# Designing a nanobody against a Williamsia TY-Chap protein

The target is a TY-Chap C-terminal domain-containing protein from Williamsia, possibly just one domain of it: MASRRTGTPRTGTRGISDELEQLLTLSRAQIDRALTDDGARDGLIELSLDEDLELREAAAAALDRGDDEHARAYEQEASAWRHTARLLRGETGSDRSARSRTA

The starting binder is a nanobody (VHH) of 122 residues: QVQLVESGGGLVQAGASLRLSCAASGSFGPHLIKAMGWYRQAPGKQRELVAAIERALGDTNYADSVKGRFTISRDRAKNMVYLQMNSLKPEDTAVYYCNFEWKFRGLGYESWGQGTQVTVSS

In silico complex, binder last:
């Protein structure tokens, strides 16, 4: 039940929107929903963590096959999904106290 | 390199159905695909989006002119995408192109098929 927002984006939320777009993981529609709907945000956090796990498993399998090129590609994509999850949780940069908290 | 091959086009009467298929070949990791889609280009017109499906959640996007008549789907086990086209109209006549958006080493890429002709007569 931890709704921390009224569903209306703020300046800090728009900055996070730009960062999420640059990661090329979530679609624009998914980003918009995540920033205005706490239930959608929670679901997309879980999705991002699931994608990370699947990609890390795919990377391990690629290493077992000697396919270093795809193993690296899977790890880089997994990192993008972890970053997506961090941004959706409100974690940006190195200082959590600098993050915008919106109503 | 990734190569896409479309199939399923043809000449049909208005009201008929067709199913387009697109297969990806080459060394292509399915977890690296971001989205798959179908575009079309009629003579004298710009290429336009028909339908797209996002890999992670399966979210779909359709052109207004095809909503309710066309369905995009994918085979999760394969690098395949399909377009079921029902209630075809003469204005659906176009060359249909398959498109995959994918990522490799942090960079985004697109791959396009050669196109398949769909002709709908009255």
């Amino acid at each position: 039940m931890a709704s921390r927002r009224t569903g209306t984006p703020r300046t800090g939320t728009r900055g996070i929107s730009d960062e999420l777009e640059q990661l090329l993981t979530l679609s624009r529609a998914q980003i918009d929903r995540a920033l205005t709907d706490d239930g959608a945000r929670d679901g997309l956090i879980e999705l991002s963590l699931d994608e990370d796990l699947e990609l890390r498993e795919a990377a391990a399998a690629a290493l077992d096959r000697g396919d270093d090129e795809h193993a690296r590609a899977y790890e880089q994509e997994a990192s993008a999904w972890r970053h997506t999850a961090r941004l959706l949780r409100g974690e940006t940069g190195s200082d959590r106290s600098a993050r915008s908290r919106t109503a | 390199q990734v190569q896409l091959v479309e199939s399923g086009g043809g000449l049909v009467q208005a009201g008929a159905s067709l199913r387009l298929s697109c297969a990806a070949s080459g060394s292509f990791g399915p977890h690296l695909i971001k989205a798959m889609g179908w575009y079309r280009q009629a003579p004298g017109k710009q290429r336009e989006l028909v339908a797209a499906i996002e890999r992670a959640l399966g979210d779909t996007n359709y052109a207004d002119s095809v909503k309710g008549r066309f369905t995009i789907s994918r085979d999760r086990a394969k690098n395949m995408v399909y377009l079921q086209m029902n209630s075809l109209k003469p204005e659906d006549t176009a060359v249909y192109y398959c498109n995959f958006e994918w990522k490799f080493r942090g960079l985004g890429y697109e791959s396009w098929g050669q196109g398949t002709q769909v002709t709908v007569s009255s």

The site of interest is mostly helical. It mixes nonpolar and aromatic residues, such as L47, L55, A73, Y74 and W81, with charged and polar ones, such as Q30, R33, E51, E54 and E77. Target L24 and T25 lie in a loop. Numbering runs sequentially along each chain and follows no antibody scheme.

All structures and binding outcomes here come from a structure prediction model, and none has been measured. Each round makes one or more changes to the baseline, the best design so far. The first baseline is the starting nanobody, which the model cannot place on the target with confidence.

## Round 1: What does R105Q do in CDR3?

Predicted binding is unchanged. Glutamine removes the positive charge at binder position 105 while keeping a polar side chain, and the nanobody's placement is as uncertain as before. The starting design remains the baseline.

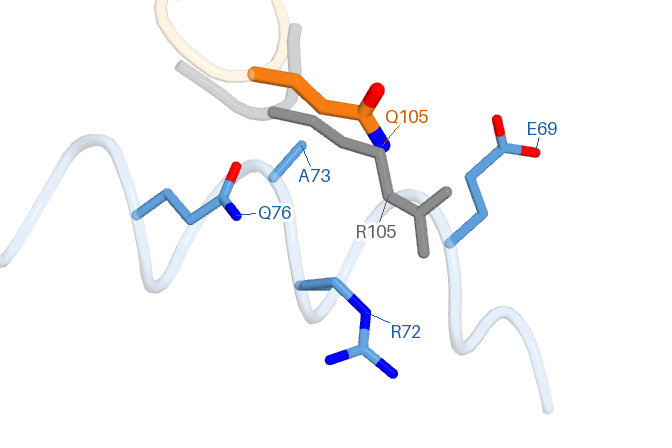
R105Q near target E69, R72, A73 and Q76, with the old side chain in gray, the new one in orange and target residues in blue. Throughout, dashed lines are the polar contacts of just the one model drawn; the text follows the consensus of the predictions, so the two can differ.

## Round 2: How do G29Q and L32W in CDR1 fare with K103H in CDR3?

Together they reduce predicted binding. The changes add bulk to CDR1 and take a dependable positive charge out of CDR3. Neither design has a reliable placement, so contacts cannot explain the result, and all three changes are dropped.

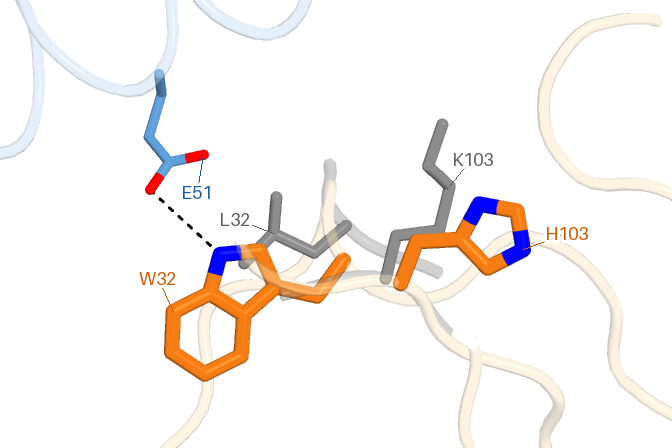
K103H and L32W with target E51, shown with the old binder laid onto the new pose.

## Round 3: What happens with R105L in CDR3?

Predicted binding is improved, and the nanobody now takes up a well-defined position. Binder L105 rests against target R72 and A73, where a leucine can cover the alanine's methyl group and the hydrocarbon stem of the arginine.

The original arginine may have been repelled by target R72. However, glutamine also removes that charge and brings no gain, so the nonpolar surface of leucine probably matters. R105L enters the baseline.

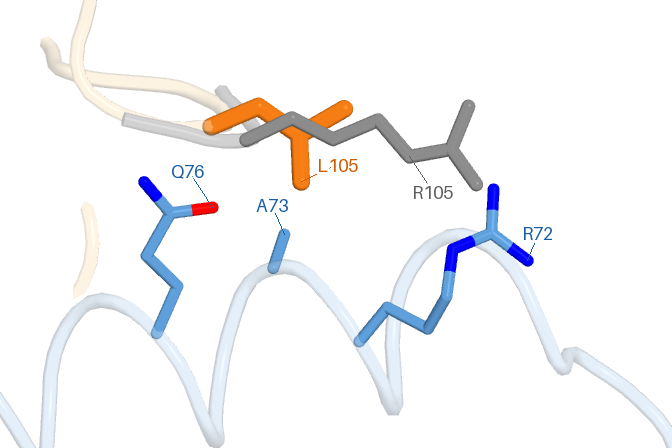
R105L beside target R72, A73 and Q76.

## Round 4: What follows from L32N in CDR1 and L57E in CDR2?

The pair reduces predicted binding, and the placement becomes uncertain again. In the baseline, binder L32 lies against target A73, Y74 and E77, while binder L57 meets target Q30 and L47.

Asparagine offers less nonpolar surface to the alanine and tyrosine, and glutamate would bring a charge next to a target leucine. Either could be costly, and this round cannot separate them. The baseline stays.

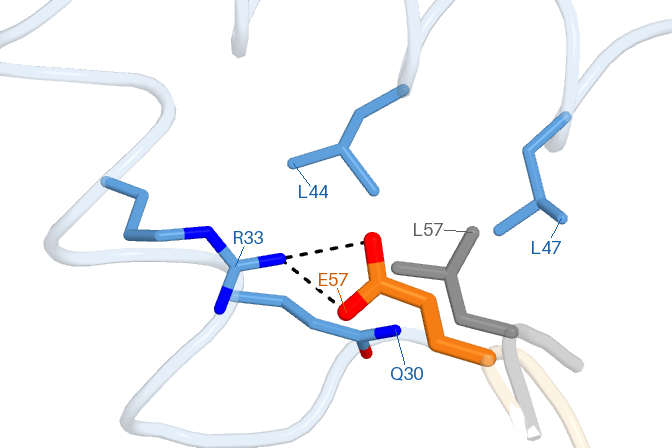
L57E with target Q30, R33, L44 and L47.

## Round 5: What comes of F104H and G108Y, both in CDR3?

Predicted binding is unchanged. Binder F104 sits against target E69, H70 and A73. Histidine keeps only the E69 contact but adds a hydrogen bond to it, which may offset the lost packing. Neither glycine nor tyrosine at binder position 108 makes a lasting contact.

CDR1 also adjusts: binder H31 shifts its packing from target E54 to Y74, and the backbone of binder G29 loses a hydrogen bond to that tyrosine. Neither change is kept.

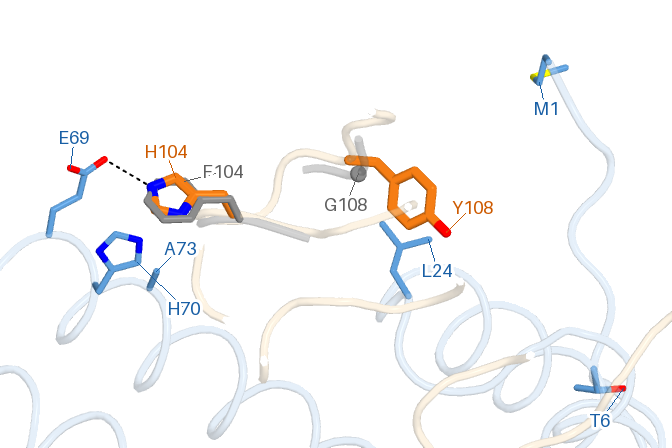
F104H and G108Y, with target residues including L24, E69, H70 and A73.

## Round 6: Where do L32K in CDR1 and E54S in CDR2 lead?

Predicted binding is greatly reduced, and the model can no longer settle on a placement. Binder E54 only grazes target Q30 in the baseline, whereas binder L32 is seated on target A73, Y74 and E77.

Lysine might seem a good partner for E77, but it also puts a charge against the alanine and the aromatic ring. That makes L32K the likelier cause, though it is not tested alone. Both changes are discarded.

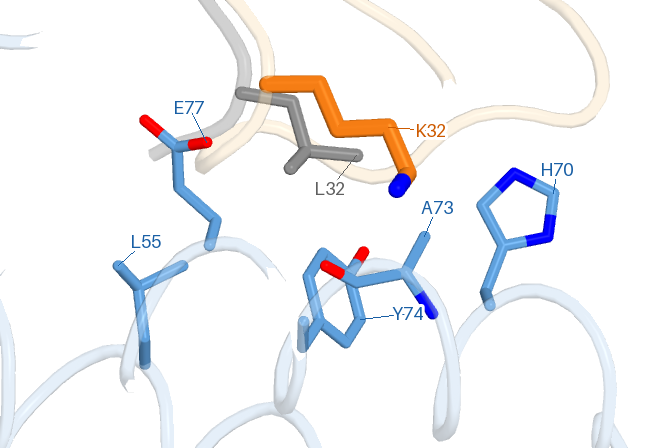
L32K near target L55, H70, A73, Y74 and E77, with the variant laid onto the earlier design's pose.

## Round 7: What is the effect of K34M in CDR1?

This single change reduces predicted binding and leaves the placement in doubt. Binder K34 donates a hydrogen bond to the backbone of target L24. Methionine has a similar reach but lacks the amino group, so it plausibly leaves this loop without a polar partner. The baseline keeps its lysine.

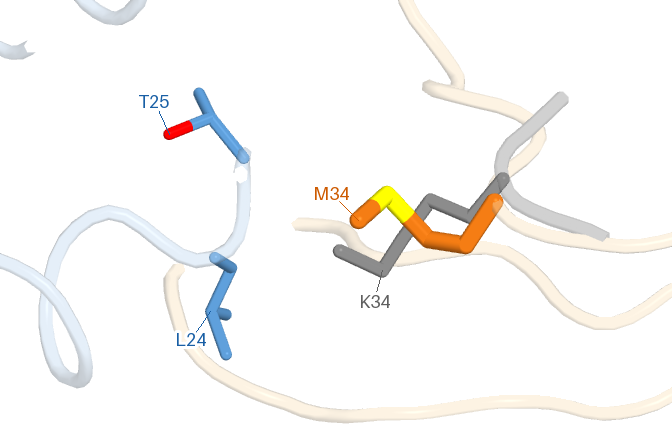
K34M near target L24 and T25, with the variant laid onto the earlier design's pose.

## Round 8: How does CDR3 respond to K103P and Y109L?

Predicted binding is sharply reduced, and no dependable placement remains. In the baseline, binder K103 hydrogen bonds to the backbone of target L23 and L24, lies along L24 and E77, and forms a salt bridge with E77.

Proline can supply neither the charge nor those hydrogen bonds, and it restricts the loop's backbone. Binder Y109 has no persistent target contact, so K103P is the stronger suspect, although Y109 could help shape the loop. The baseline stands.

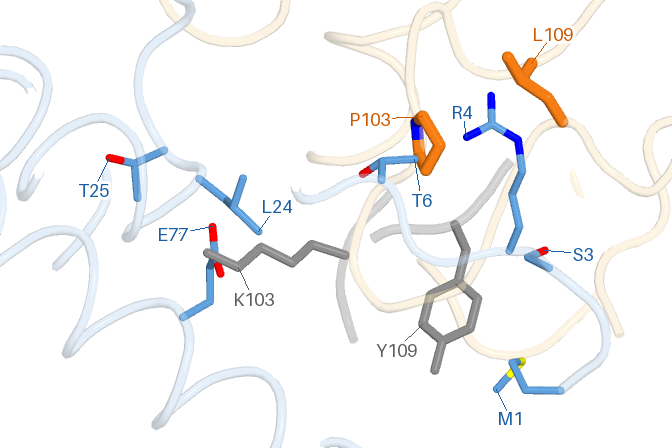
K103P and Y109L with target residues including L24, T25 and E77, shown with the variant laid onto the earlier design's pose.

## Round 9: What does G108N do in CDR3?

It greatly reduces predicted binding, and the placement turns unreliable. Binder G108 has no lasting contact with the target, so contacts do not explain the loss. A strict need for glycine does not fit either, because tyrosine is tolerated here alongside F104H in round 5. The change is dropped.

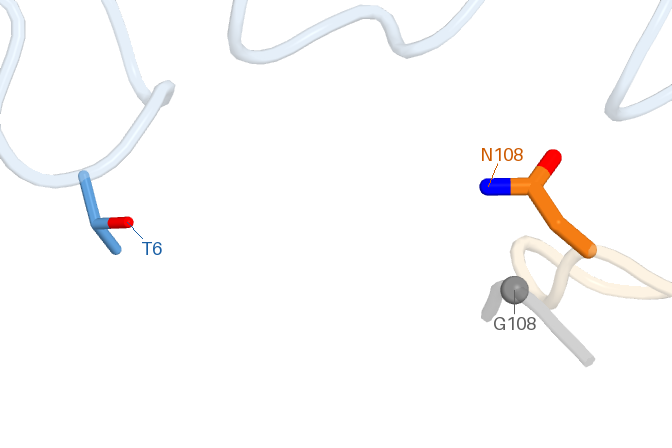
G108N with target T6.

## Round 10: How does F28R in CDR1 combine with G106S and E110T in CDR3?

Predicted binding is much reduced, with the nanobody's position again unresolved. Binder F28 only brushes target H70 and Y74, binder G106 is in marginal contact with target L24 and Q76, and binder E110 has no regular partner on the target.

Such light contacts do little to explain so large a loss. Altered loop shape or the shift toward positive charge may contribute, but no single change can be blamed. None is carried forward.

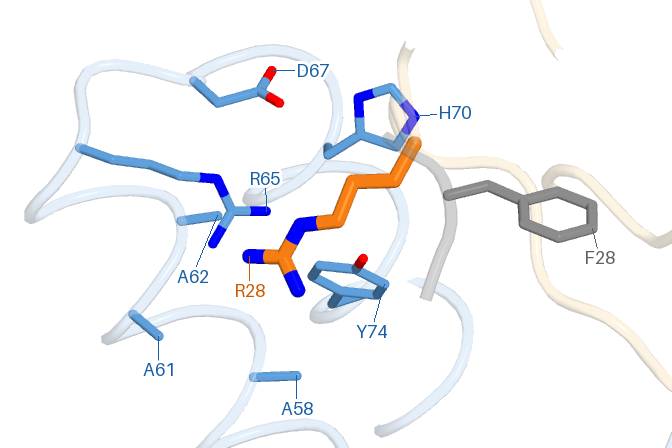
F28R among target residues including R65, D67, H70 and Y74, with the variant laid onto the earlier design's pose.

## Round 11: What happens with F104I in CDR3?

Predicted binding is greatly reduced, and the model loses confidence in the placement. Isoleucine is nonpolar like phenylalanine, but it branches close to the backbone and has no flat face to lay against target E69, H70 and A73.

Histidine is tolerated at this binder position in round 5, together with G108Y. This suggests that an aromatic ring matters more here than hydrophobicity alone. F104 stays in the baseline.

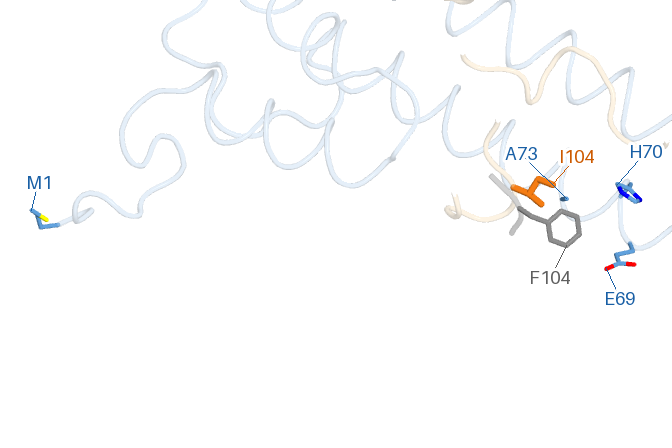
F104I with target M1, E69, H70 and A73.

## Round 12: What comes of H31Q in CDR1 and E54D in CDR2?

The two changes improve predicted binding. Binder Q31 still lies against target E54 and L55, though it gives up the hydrogen bond that histidine makes to that glutamate. In CDR2, binder E54 only skims target Q30, while the shorter D54 hydrogen bonds to it.

Elsewhere, binder A56 gains contact with target W81, and binder framework residue R76 forms a salt bridge with target E51. The gain may come from a better seating of this whole side of the nanobody, and neither change can take the credit alone. Both join the baseline.

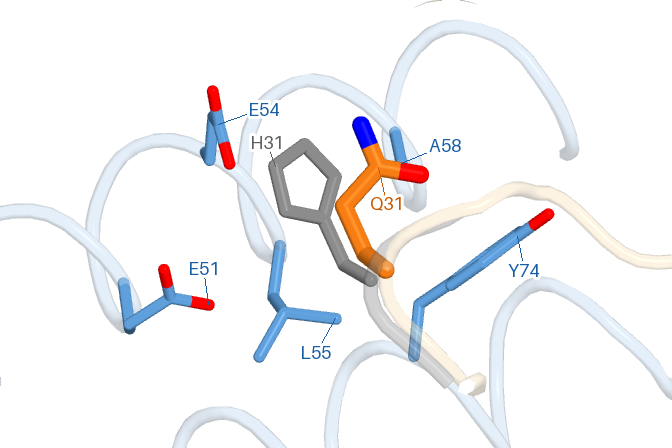
H31Q beside target E51, E54, L55, A58 and Y74.

## Round 13: How do G29E and L32P in CDR1 fare with K103T in CDR3?

Predicted binding is steeply reduced, and the placement is no longer trustworthy. Binder G29 has only a glancing contact with target Y74, but the other two positions are well engaged.

Proline at binder position 32 would likely cover less of target A73 and Y74 than leucine does. Threonine at 103 is uncharged and probably too short to replace the lysine's links to target E77 and the L23 backbone. Their separate costs are unknown, and the baseline is retained.

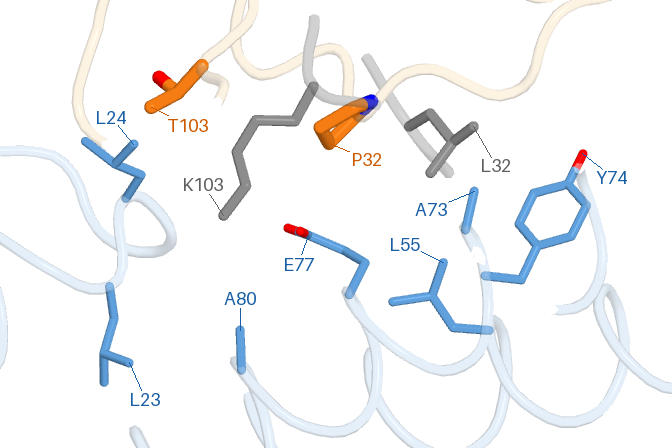
L32P and K103T with target residues including L23, L24, A73, Y74 and E77, shown with the variant laid onto the earlier design's pose.

## Round 14: What follows from F28I in CDR1 with A56P and L57S in CDR2?

Predicted binding is greatly improved. Binder I28, like the phenylalanine before it, makes only slight contact with target H70. Binder P56 meets the same target residues as alanine, L47, E51 and W81, but its ring adds nonpolar surface and may hold CDR2 in a suitable shape.

At binder position 57, leucine's packing against target Q30, L44 and L47 gives way to a hydrogen bond from serine to Q30. A large nonpolar side chain is evidently unnecessary there in this combination. The share due to each change is unknown, and all three enter the baseline.

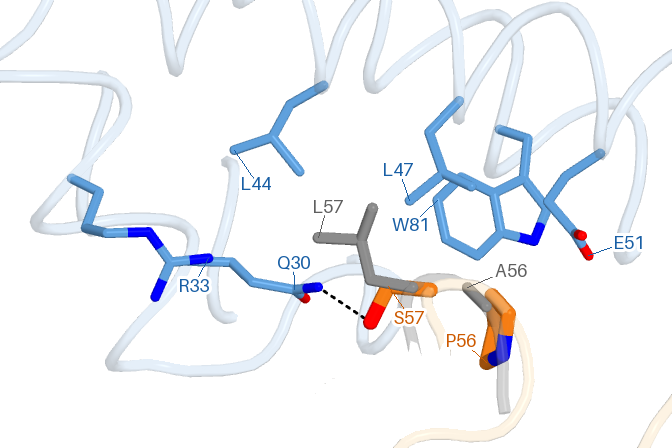
A56P and L57S with target Q30, R33, L44, L47, E51 and W81.

## Round 15: What is the effect of L107V in CDR3?

Predicted binding is unchanged. Neither leucine nor valine at binder position 107 holds a contact with the target, so the smaller side chain seems to have little to gain or lose. The baseline keeps L107.

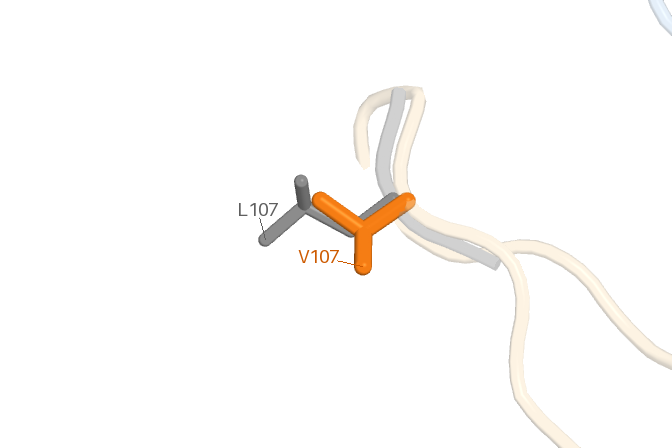
L107V, with no target residue close enough to be drawn.

## Round 16: What does P30Y do in CDR1?

It leaves predicted binding unchanged. Neither residue at binder position 30 engages the target consistently, but other contacts shift. Binder K34 regains a hydrogen bond to the backbone of target L24, while binder Q31 loses its packing against target E54, A58 and Y74. These effects may roughly cancel, and the change is not kept.

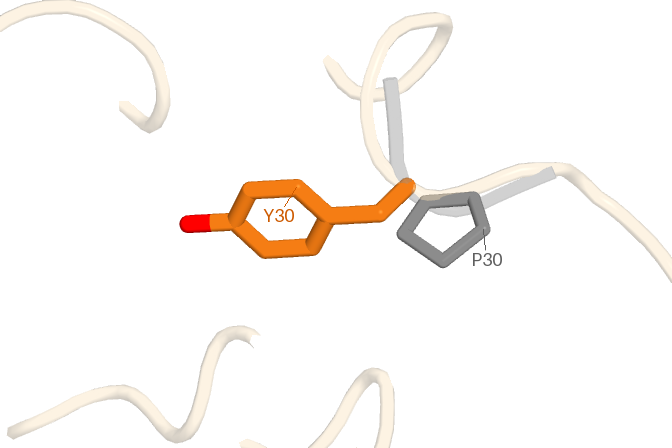
P30Y, with no target residue near enough to be shown.

## The resulting design

The best design comes from round 14 and carries F28I, H31Q, E54D, A56P, L57S and R105L. Its predicted binding is greatly improved over the start, and its interface is modelled with confidence.

Its sequence is: QVQLVESGGGLVQAGASLRLSCAASGSIGPQLIKAMGWYRQAPGKQRELVAAIDRPSGDTNYADSVKGRFTISRDRAKNMVYLQMNSLKPEDTAVYYCNFEWKFLGLGYESWGQGTQVTVSS

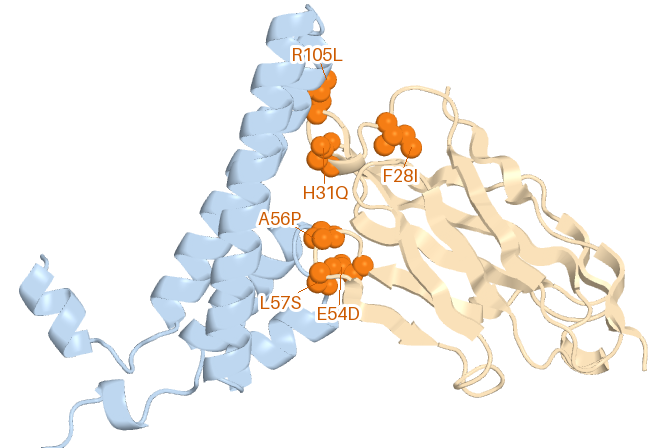
The whole final complex, with the target in pale blue, the binder in pale orange and the side chains that differ from the start as orange spheres.

## What this target wants from a binder

The predictions favor nonpolar and aromatic side chains around target A73. Binder L32 covers A73, Y74 and E77, F104 lays a ring against E69, H70 and A73, and L105 rests on R72 and A73. Beside them, binder Q31 fits against target E54, L55, A58 and Y74, and the backbone of binder S27 hydrogen bonds to target H70.

They also favor matched charges. Binder K103 pairs with target E77 while reaching the backbone of L23 and L24. Binder R55 and R76 form salt bridges with target E51, R76 also pairs with target E54, and binder D59 pairs with target R33. These three binder residues are never varied, so their value rests on modelled contacts alone. In CDR2, the favored combination has a compact P56 against target L47, E51 and W81 and a small, polar S57 bonded to target Q30.

The predictions argue against F104I, K34M and G108N, each of which lowers predicted binding on its own, and against returning to arginine or glutamine at 105. Every variant that replaces binder L32 or K103 also fares worse, though always with other changes present. Binder positions 30 and 107 tolerate the substitutions tried, but G108N shows that a position without target contacts is not always safe to change.